The binder covered a surface of the oxidoreductase YlbE from Candidatus Burkholderia verschuerenii where an exposed β-strand edge adjoins a hydrophobic groove, bordered by a helix bearing arginines. All structures and binding effects described here were computed, and however plausible, none was measured.

Target sequence: MSSMKVLLIGAHGRTGRLIARRLHEQAVPFRALLRKSAHKSEFAAMGAEIVLGDLTHDFSHAFDDITHVVYAAGSAETEGVLQEREIDRDAVMRTADYAKRRRVHQLIVVSALSAYHPERNPLSLRH

Starting minibinder, 64 residues: MRVTVIYKDGREGVAENEEEIIQLLDDAAKNSPGYKIEASPLMKALKEALKEEIKEIKKELELQ

A model of the two together, with the target as the first chain:
Amino acid sequence: MSSMKVLLIGAHGRTGRLIARRLHEQAVPFRALLRKSAHKSEFAAMGAEIVLGDLTHDFSHAFDDITHVVYAAGSAETEGVLQEREIDRDAVMRTADYAKRRRVHQLIVVSALSAYHPERNPLSLRH
Amino acid sequence: MRVTVIYKDGREGVAENEEEIIQLLDDAAKNSPGYKIEASPLMKALKEALKEEIKEIKKELELQ
């Protein structure tokens, strides 16, 4: 594998921050898509390249030279740990379209926590 | 382009088209596709991050 470069969408969310830390720890190069410039320093400290954009507008500029996209927006809220946040399907589909047009190798969508209900999870919390 | 949906418990599903992306997102609890297509630094980082998030959530539930 040469030149892997990851675009992290949803970087400032709970899941996204955990992902960013692990990408940094494993020396995986990444670009963080942030809505607000006030958050730049946090992600720059983790070695991220920063791009500003908003999922409700055209954000195709974030995909330049990207090989892999991780979409983690809307996957969980810290305050609503037992409540699901629906993933914005239109935003996911637009992301897929931008990635396809830019010949991204892989799009990885992190599911919302709908599967993390203790009474519904078959592996870790059934007991 | 390959599209993968990853769930918080580390399971993966591969989508071949737009309809399959939606199905994977809608039925995460019932859908256990079981594909482990590649072991890469990216996928390792994602799974470790999600494992940590699950630990945080479990701890928060215990404090309630």

Initially, the binder's first strand paired with target residues His105 to Ser111, and its second helix lay in the groove. Below, mutated residues always belong to the binder and their contact partners to the target. Each variant was made from, and compared with, the running best.

## Variant 1

I6A/M43W/L46N changed strand residue Ile6, which touched target Ile108 and Val110, and second-helix residues Met43 and Leu46, both against Ile108. Leu46 also reached Ile19 and Val70. Computed binding fell sharply, and no reliable pose emerged. Lost hydrophobic packing was a likely cause, although the mutations could not be separated.

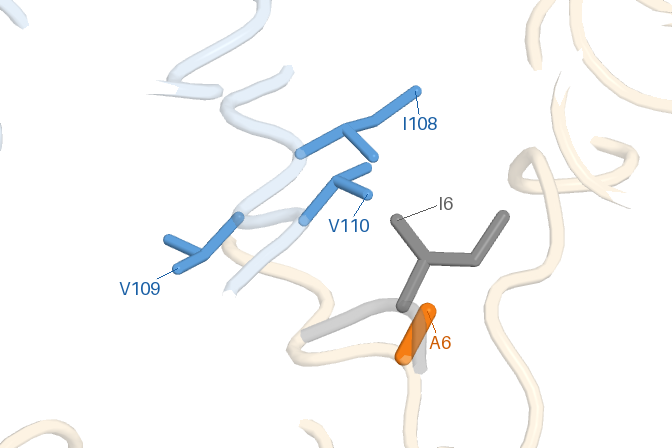
I6A beside target Ile108, Val109 and Val110, with the old side chain gray, the new one orange and target residues blue. The close-ups each come from a single predicted structure, whose polar contacts are dashed; only those that persist from model to model count as bonds in the text.

## Variant 2

K8M/L50P replaced loop residue Lys8, hydrogen-bonded to target Thr15, and second-helix Leu50, which rested on Val110. The pair was predicted to be strongly deleterious. The binder could not be placed with confidence, perhaps because proline, lacking a backbone NH, disrupted the helix.

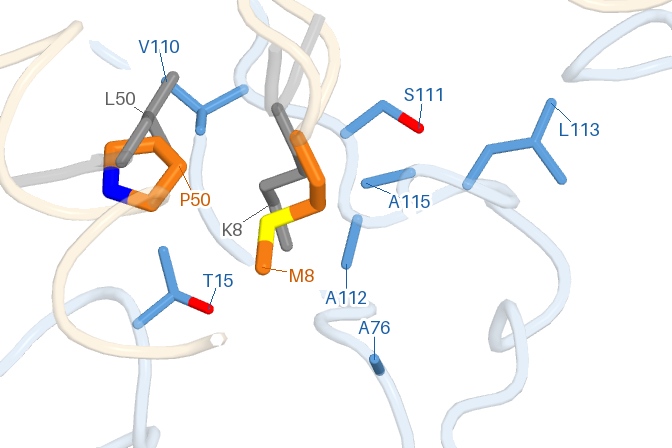
K8M/L50P near target Thr15, Val110 and Leu113.

## Variant 3

D9A/E18A removed the carboxylates of loop residue Asp9, which had no stable partner, and first-helix Glu18, which touched target Met93. The modelled interface deteriorated. The pose shifted and neither alanine held a contact, but so small a loss did not clearly explain the result.

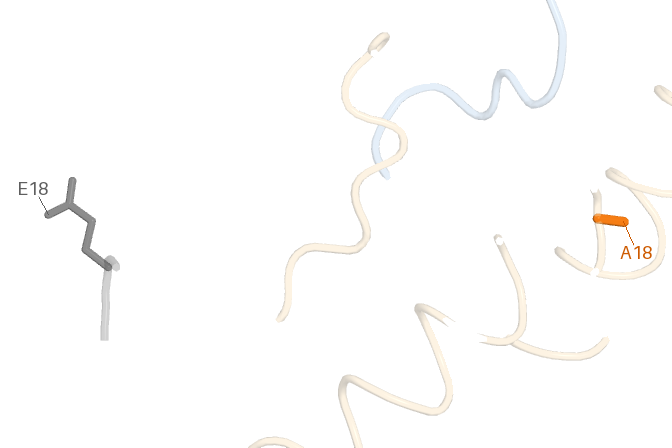
E18A, with the old binder overlaid on the new pose and no target residue close enough to draw.

## Variant 4

M1L/E52Q altered Met1, nestled among target residues including Ala96, Lys100 and Leu107, and second-helix Glu52, salt-bridged to Arg22. Affinity was expected to drop. Leu1 kept its neighbours except Lys100, while Gln52 only grazed Leu18 and Arg22. These losses apparently outweighed a new contact between binder Leu25 and target Ile87.

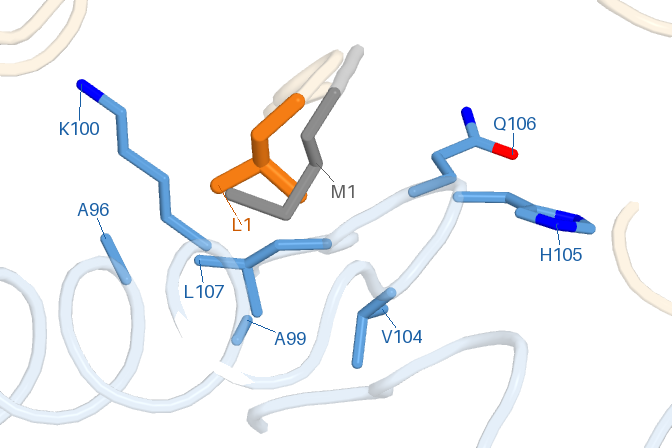
M1L among target Ala96, Ala99, Lys100, Val104 and Leu107.

## Variant 5

E48Q/I57M/E60Y lay along the second helix, where Glu48 and Glu60 formed salt bridges with target Arg22 and Arg14, respectively, and Ile57 made marginal contact. The combination was predicted to be neutral. Gln48 still touched Arg22 and hydrogen-bonded to Gln26, whereas Met57 and Tyr60 had no lasting partners. The lost bridges may have contributed little, as is common for exposed ion pairs.

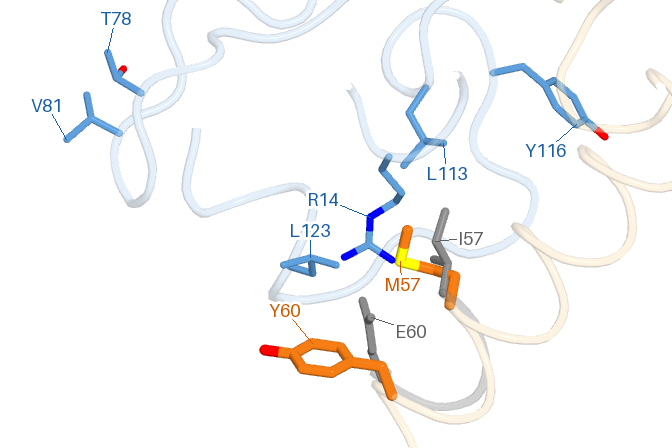
I57M/E60Y near target Arg14, Leu113 and Tyr116.

## Variant 6

I22V/E48P/K58D changed first-helix Ile22, against target Arg89 and Met93, along with second-helix Glu48, bonded to Arg22 and Gln26, and Lys58, against Leu125. Computed binding went down. Asp58 gained a salt bridge to Arg120, but Val22 nearly lost contact and Pro48 made no polar bonds. Binder Ala45 also left target Leu23, suggesting that proline had distorted the helix.

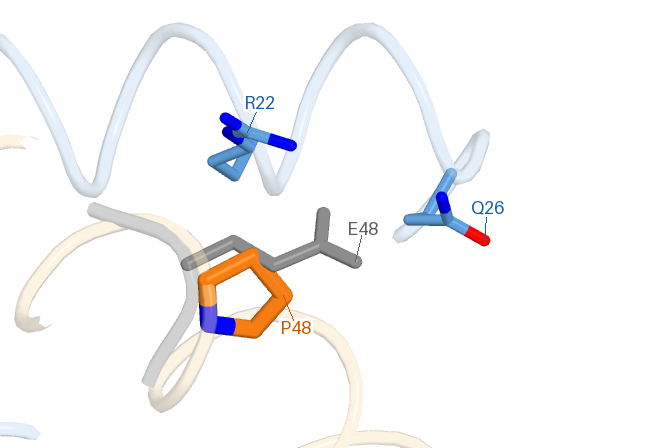
E48P beside target Arg22 and Gln26.

## Variant 7

R2G/P41L/L46K replaced Arg2, whose backbone paired with target His105 and Leu107, second-helix Pro41, which brushed Gln26 and Val28, and groove-facing Leu46. The modelled interface deteriorated severely, leaving no dependable pose. Burying lysine among hydrophobic residues was probably costly, and glycine may have loosened the strand.

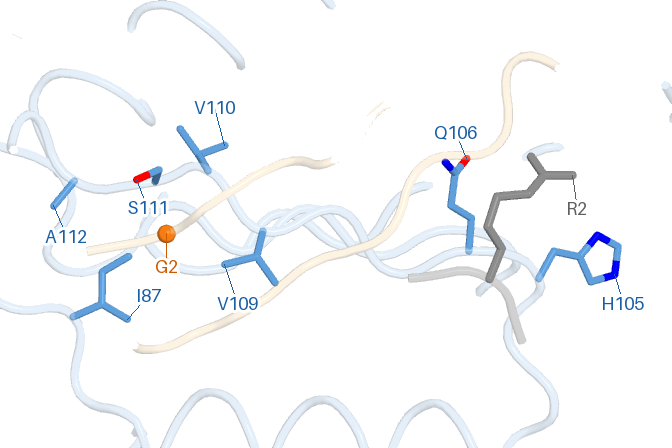
R2G overlaid on the earlier pose, with target His105, Gln106, Val109 and Ser111.

## Variant 8

Y7I/E52P exchanged strand residue Tyr7, lying against target Ser111, and Glu52, the partner of Arg22. A large loss of affinity was predicted, and the binder's position became uncertain. A mid-helix proline was a plausible cause, though loss of the aromatic ring could have contributed.

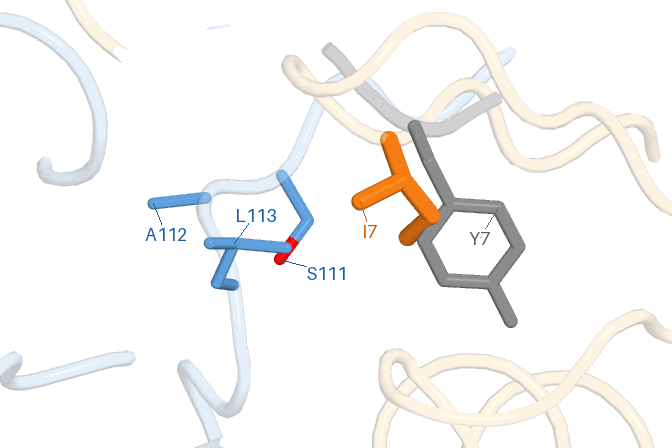
Y7I beside target Ser111, Ala112 and Leu113.

## Variant 9

A49D/E53V altered second-helix Ala49, tucked against target Leu18, Ile19 and Arg22, and Glu53, hydrogen-bonded to Thr15. The mutations were predicted to be deleterious. The binder adopted another pose in which neither new residue held a contact. Aspartate probably suited the close, largely nonpolar site of Ala49 poorly.

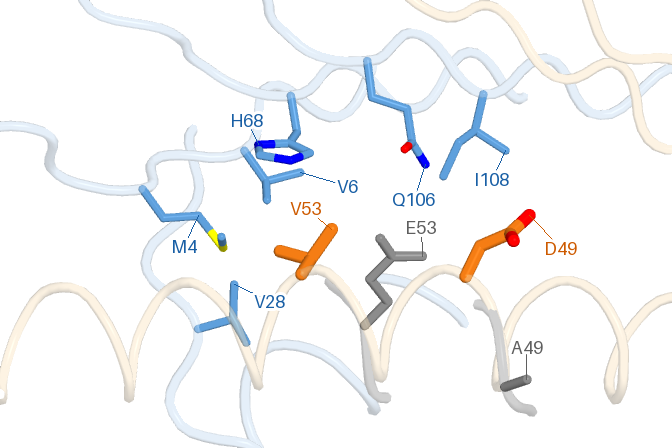
A49D/E53V, with the old binder overlaid on the new pose near target Met4, His68 and Ile108.

## Variant 10

L42Y/E53D/E60K changed second-helix Leu42, seated among target Met4, Val6, His68 and Ile108, and the glutamates bonded to Thr15 and Arg14. Computed binding declined. In a different pose, Tyr42 met Val110 and the Ser111 backbone, Asp53 hydrogen-bonded to His68, and Lys60 had no partner. Tyrosine may have fitted the leucine site badly, and Arg14 may have repelled lysine.

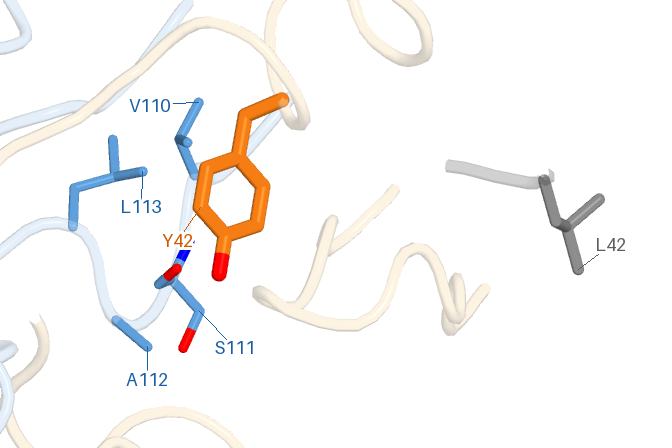
L42Y, with the old binder overlaid on the new pose near target Val110 to Leu113.

## Variant 11

I22A/A29E modified the first helix, where Ile22 touched target Arg89 and Met93 and Ala29 skimmed Ala115 and Arg120. Predicted affinity was essentially unchanged. Both new residues made only glancing contacts, suggesting that Ile22 packing was dispensable.

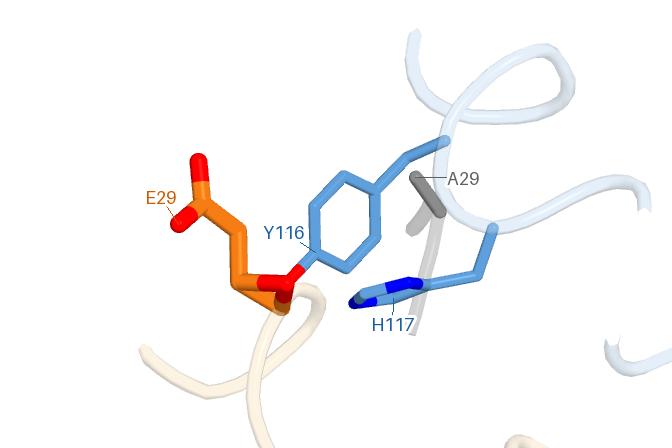
A29E, with the old binder overlaid on the new pose near target Tyr116 and His117.

## Variant 12

K8E/E38N/P41A reversed the charge of Lys8, which contacted target Thr15 and Leu113. It also replaced Glu38 and Pro41 early in the second helix, the former faintly touching Gln106 and the latter Gln26 and Val28. The modelled interface improved greatly, and this variant became the running best.

The binder took a different pose. Glu8 formed a salt bridge with target Arg103 and paired its backbone with His105, implying a rearranged strand pairing. Asn38 lay against Met4, while Ala41 remained peripheral. The charge reversal may have favored this arrangement, but no mutation was tested alone.

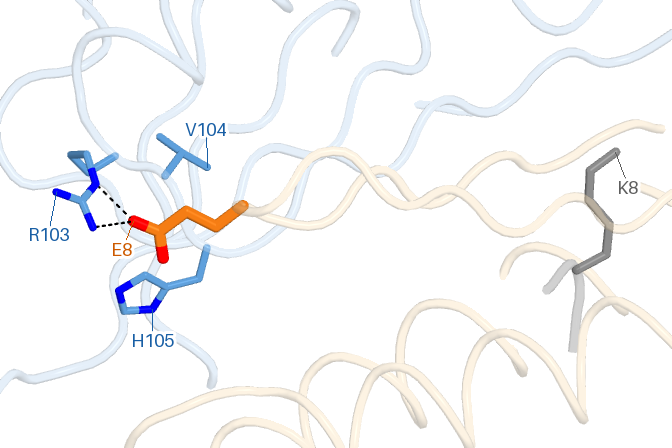
K8E, with the old binder overlaid on the new pose near target Arg103, Val104 and His105.

## Variant 13

On this new background, A28T/L46F enlarged first-helix Ala28, whose backbone hydrogen-bonded to target Gln106, and Leu46, against Ile19, Val70 and Ile108. Computed binding dropped steeply. Yet those contacts persisted, Thr28 added packing against Gln106, and Phe46 and binder Met1 reached target Val110. The contacts did not explain the loss, though crowding was possible.

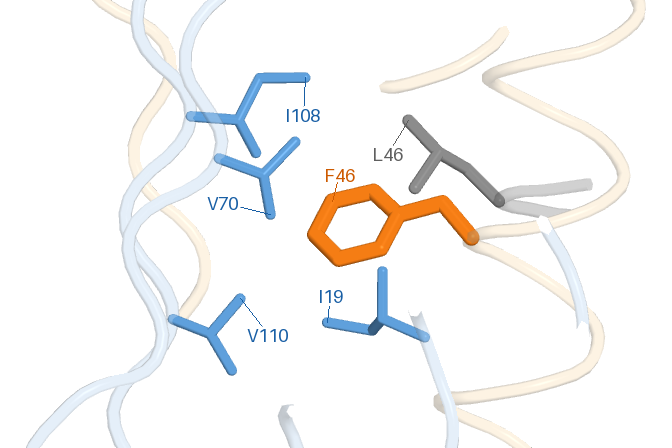
L46F among target Ile19, Val70, Ile108 and Val110.

## Variant 14

V14E/A28T/A49M changed second-strand Val14, which had no stable partner, Ala28 beside target Gln106, and Ala49 against Leu18 and Ile19. The set was predicted to be highly deleterious, and no pose could be assigned reliably. Either alanine site may have lacked room, or Glu14 may have disturbed the binder's fold.

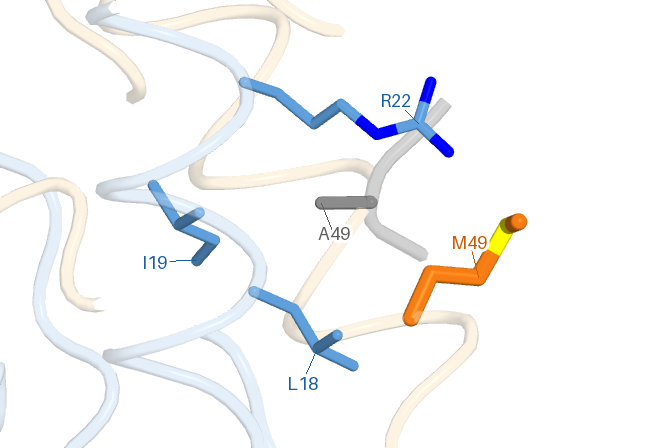
A49M overlaid on the earlier pose, with target Leu18, Ile19 and Arg22.

## Variant 15

E8Y/E48Q replaced Glu8, salt-bridged to target Arg103, and Glu48, which touched Arg22. Computed binding held steady. Tyr8 lost Arg103 but kept the backbone pairing with His105, Gln48 hydrogen-bonded to Gln26, and the backbone of binder Asn31 bonded to target Gln106. The Arg103 bridge therefore appeared replaceable.

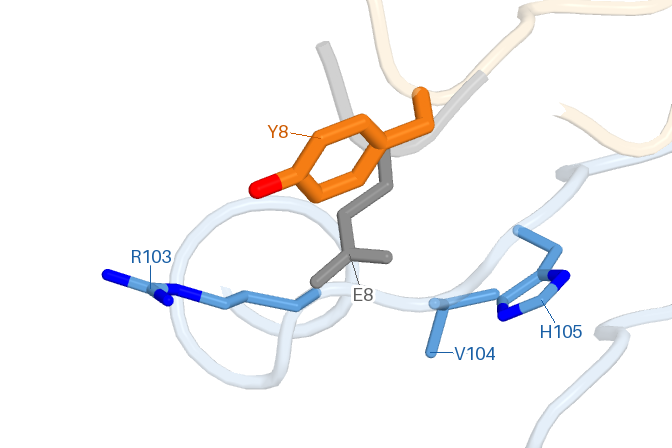
E8Y beside target Arg103, Val104 and His105.

## Variant 16

V14L/E48R/E53T altered noncontacting Val14, Glu48 beside target Arg22, and Glu53, which bonded to Arg14 and Thr15 and touched Leu18. It was expected to reduce affinity substantially. The pose changed, with Thr53 meeting His68 and Gln106 while Leu14 and Arg48 lacked partners. Poorer charge complementarity with the target's arginines was a likely reason.

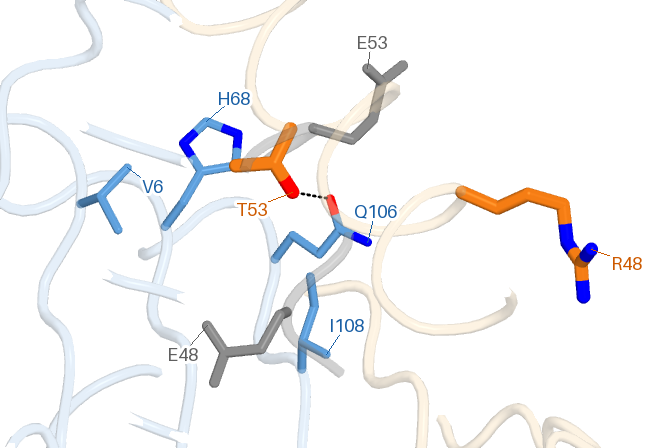
E48R/E53T, with the old binder overlaid on the new pose near target Val6, His68, Gln106 and Ile108.

## Variant 17

L25P/A28I/A45V changed first-helix Leu25, which grazed target Ile108, Ala28 beside Gln106, and second-helix Ala45, set against Arg22, Leu23 and Gln26. Computed binding fell heavily, without a credible pose. Proline could have broken the first helix, and β-branched residues could have crowded the alanine sites.

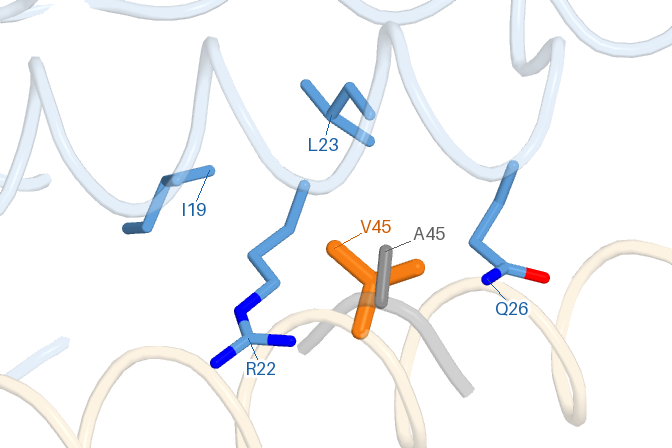
A45V among target Ile19, Arg22, Leu23 and Gln26.

## Variant 18

S32N/M43F replaced loop residue Ser32, hydrogen-bonded to target His68, and Met43, resting on Ile108. The pair was predicted to be beneficial and was carried into the running best.

Asn32 bonded to both His68 and Gln106, and Phe43 stayed on Ile108. Binder Met1, Arg2 and Asn31 gained contacts with target Val110, Leu113 and Gln106, respectively, although binder Leu46 lost Ile108. The amide may have extended the polar network while the ring filled the groove more firmly, but their shares remained unresolved.

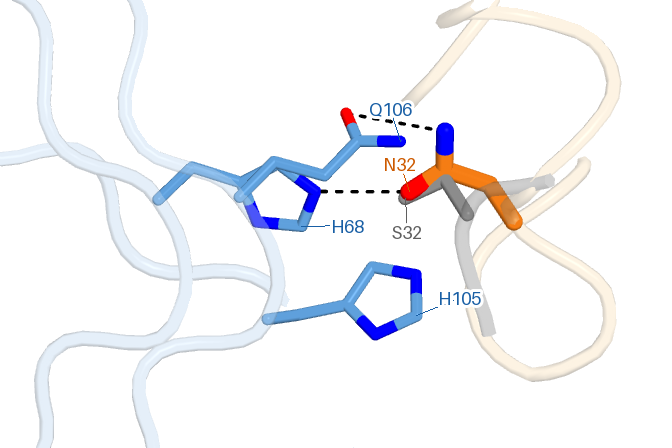
S32N beside target His68, His105 and Gln106.

## Variant 19

R2Q/A28Q/A49G changed Arg2, which paired with target Ser111 and touched Leu113, Ala28 beside Gln106, and Ala49 against Leu18, Ile19 and Arg22. The modelled interface deteriorated. Gln2 kept only the backbone pairing, Gln28 hydrogen-bonded to Gln106, and Gly49 made scant contact. Binder Asn31 and Asn32 lost hydrogen bonds, though binder Ile37 reached target Ser2, Met4 and Thr67. Glycine probably cost packing and helix stability, and Gln28 may have displaced the adjacent loop.

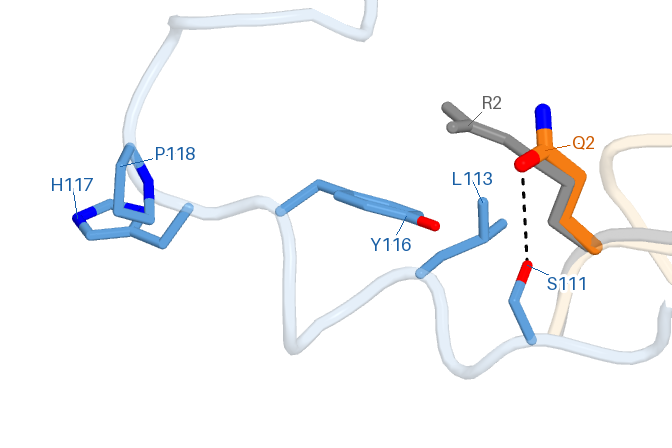
R2Q near target Ser111, Leu113 and Tyr116.

## The resulting design

Variant 18 was the best overall. It carried K8E/S32N/E38N/P41A/M43F, had a confidently modelled interface, and was predicted to bind far better than the starting design.

Final sequence: MRVTVIYEDGREGVAENEEEIIQLLDDAAKNNPGYKINASALFKALKEALKEEIKEIKKELELQ

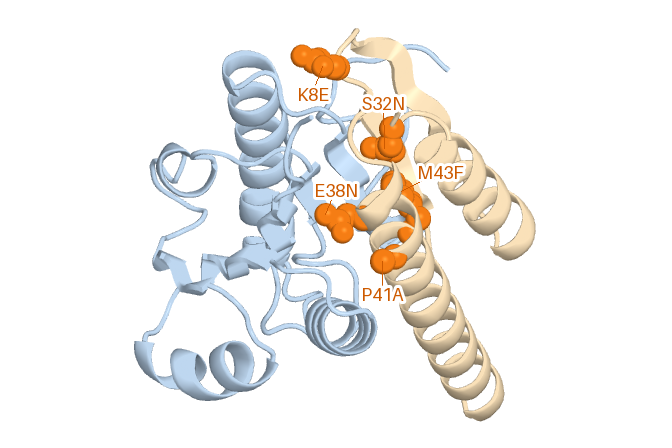
The final complex, with the target pale blue, the binder pale orange and side chains that differ from the start as orange spheres.

## What the predictions favored

The predictions favored a strand along the target's sheet edge and a helix in the neighbouring groove. In the final pose, binder Arg2, Thr4, Ile6 and Glu8 paired through their backbones with target Ser111, Val109, Leu107 and His105, running antiparallel where the starting strand had run parallel. Position 8 accepted glutamate or tyrosine. In a nearby loop, binder Asn32 supplied hydrogen bonds to target His68 and Gln106, and binder Tyr35 covered the target's N-terminal residues.

The groove favored hydrophobic binder residues of suitable size: leucine at 42, 46 and 50, phenylalanine at 43, and alanine at 45 and 49, close against the target helix. Binder Glu52 and Glu53 complemented target Arg22 and Arg14. Charge seemed less important at position 48 and, in the starting pose, at 60.

Because mutations always came in combination, the cautions are inferences. The predictions disfavored prolines within either helix, polar or aromatic replacements for binder Leu46, replacement of its alanines at 28, 45 and 49, and positive charge facing the target's arginines.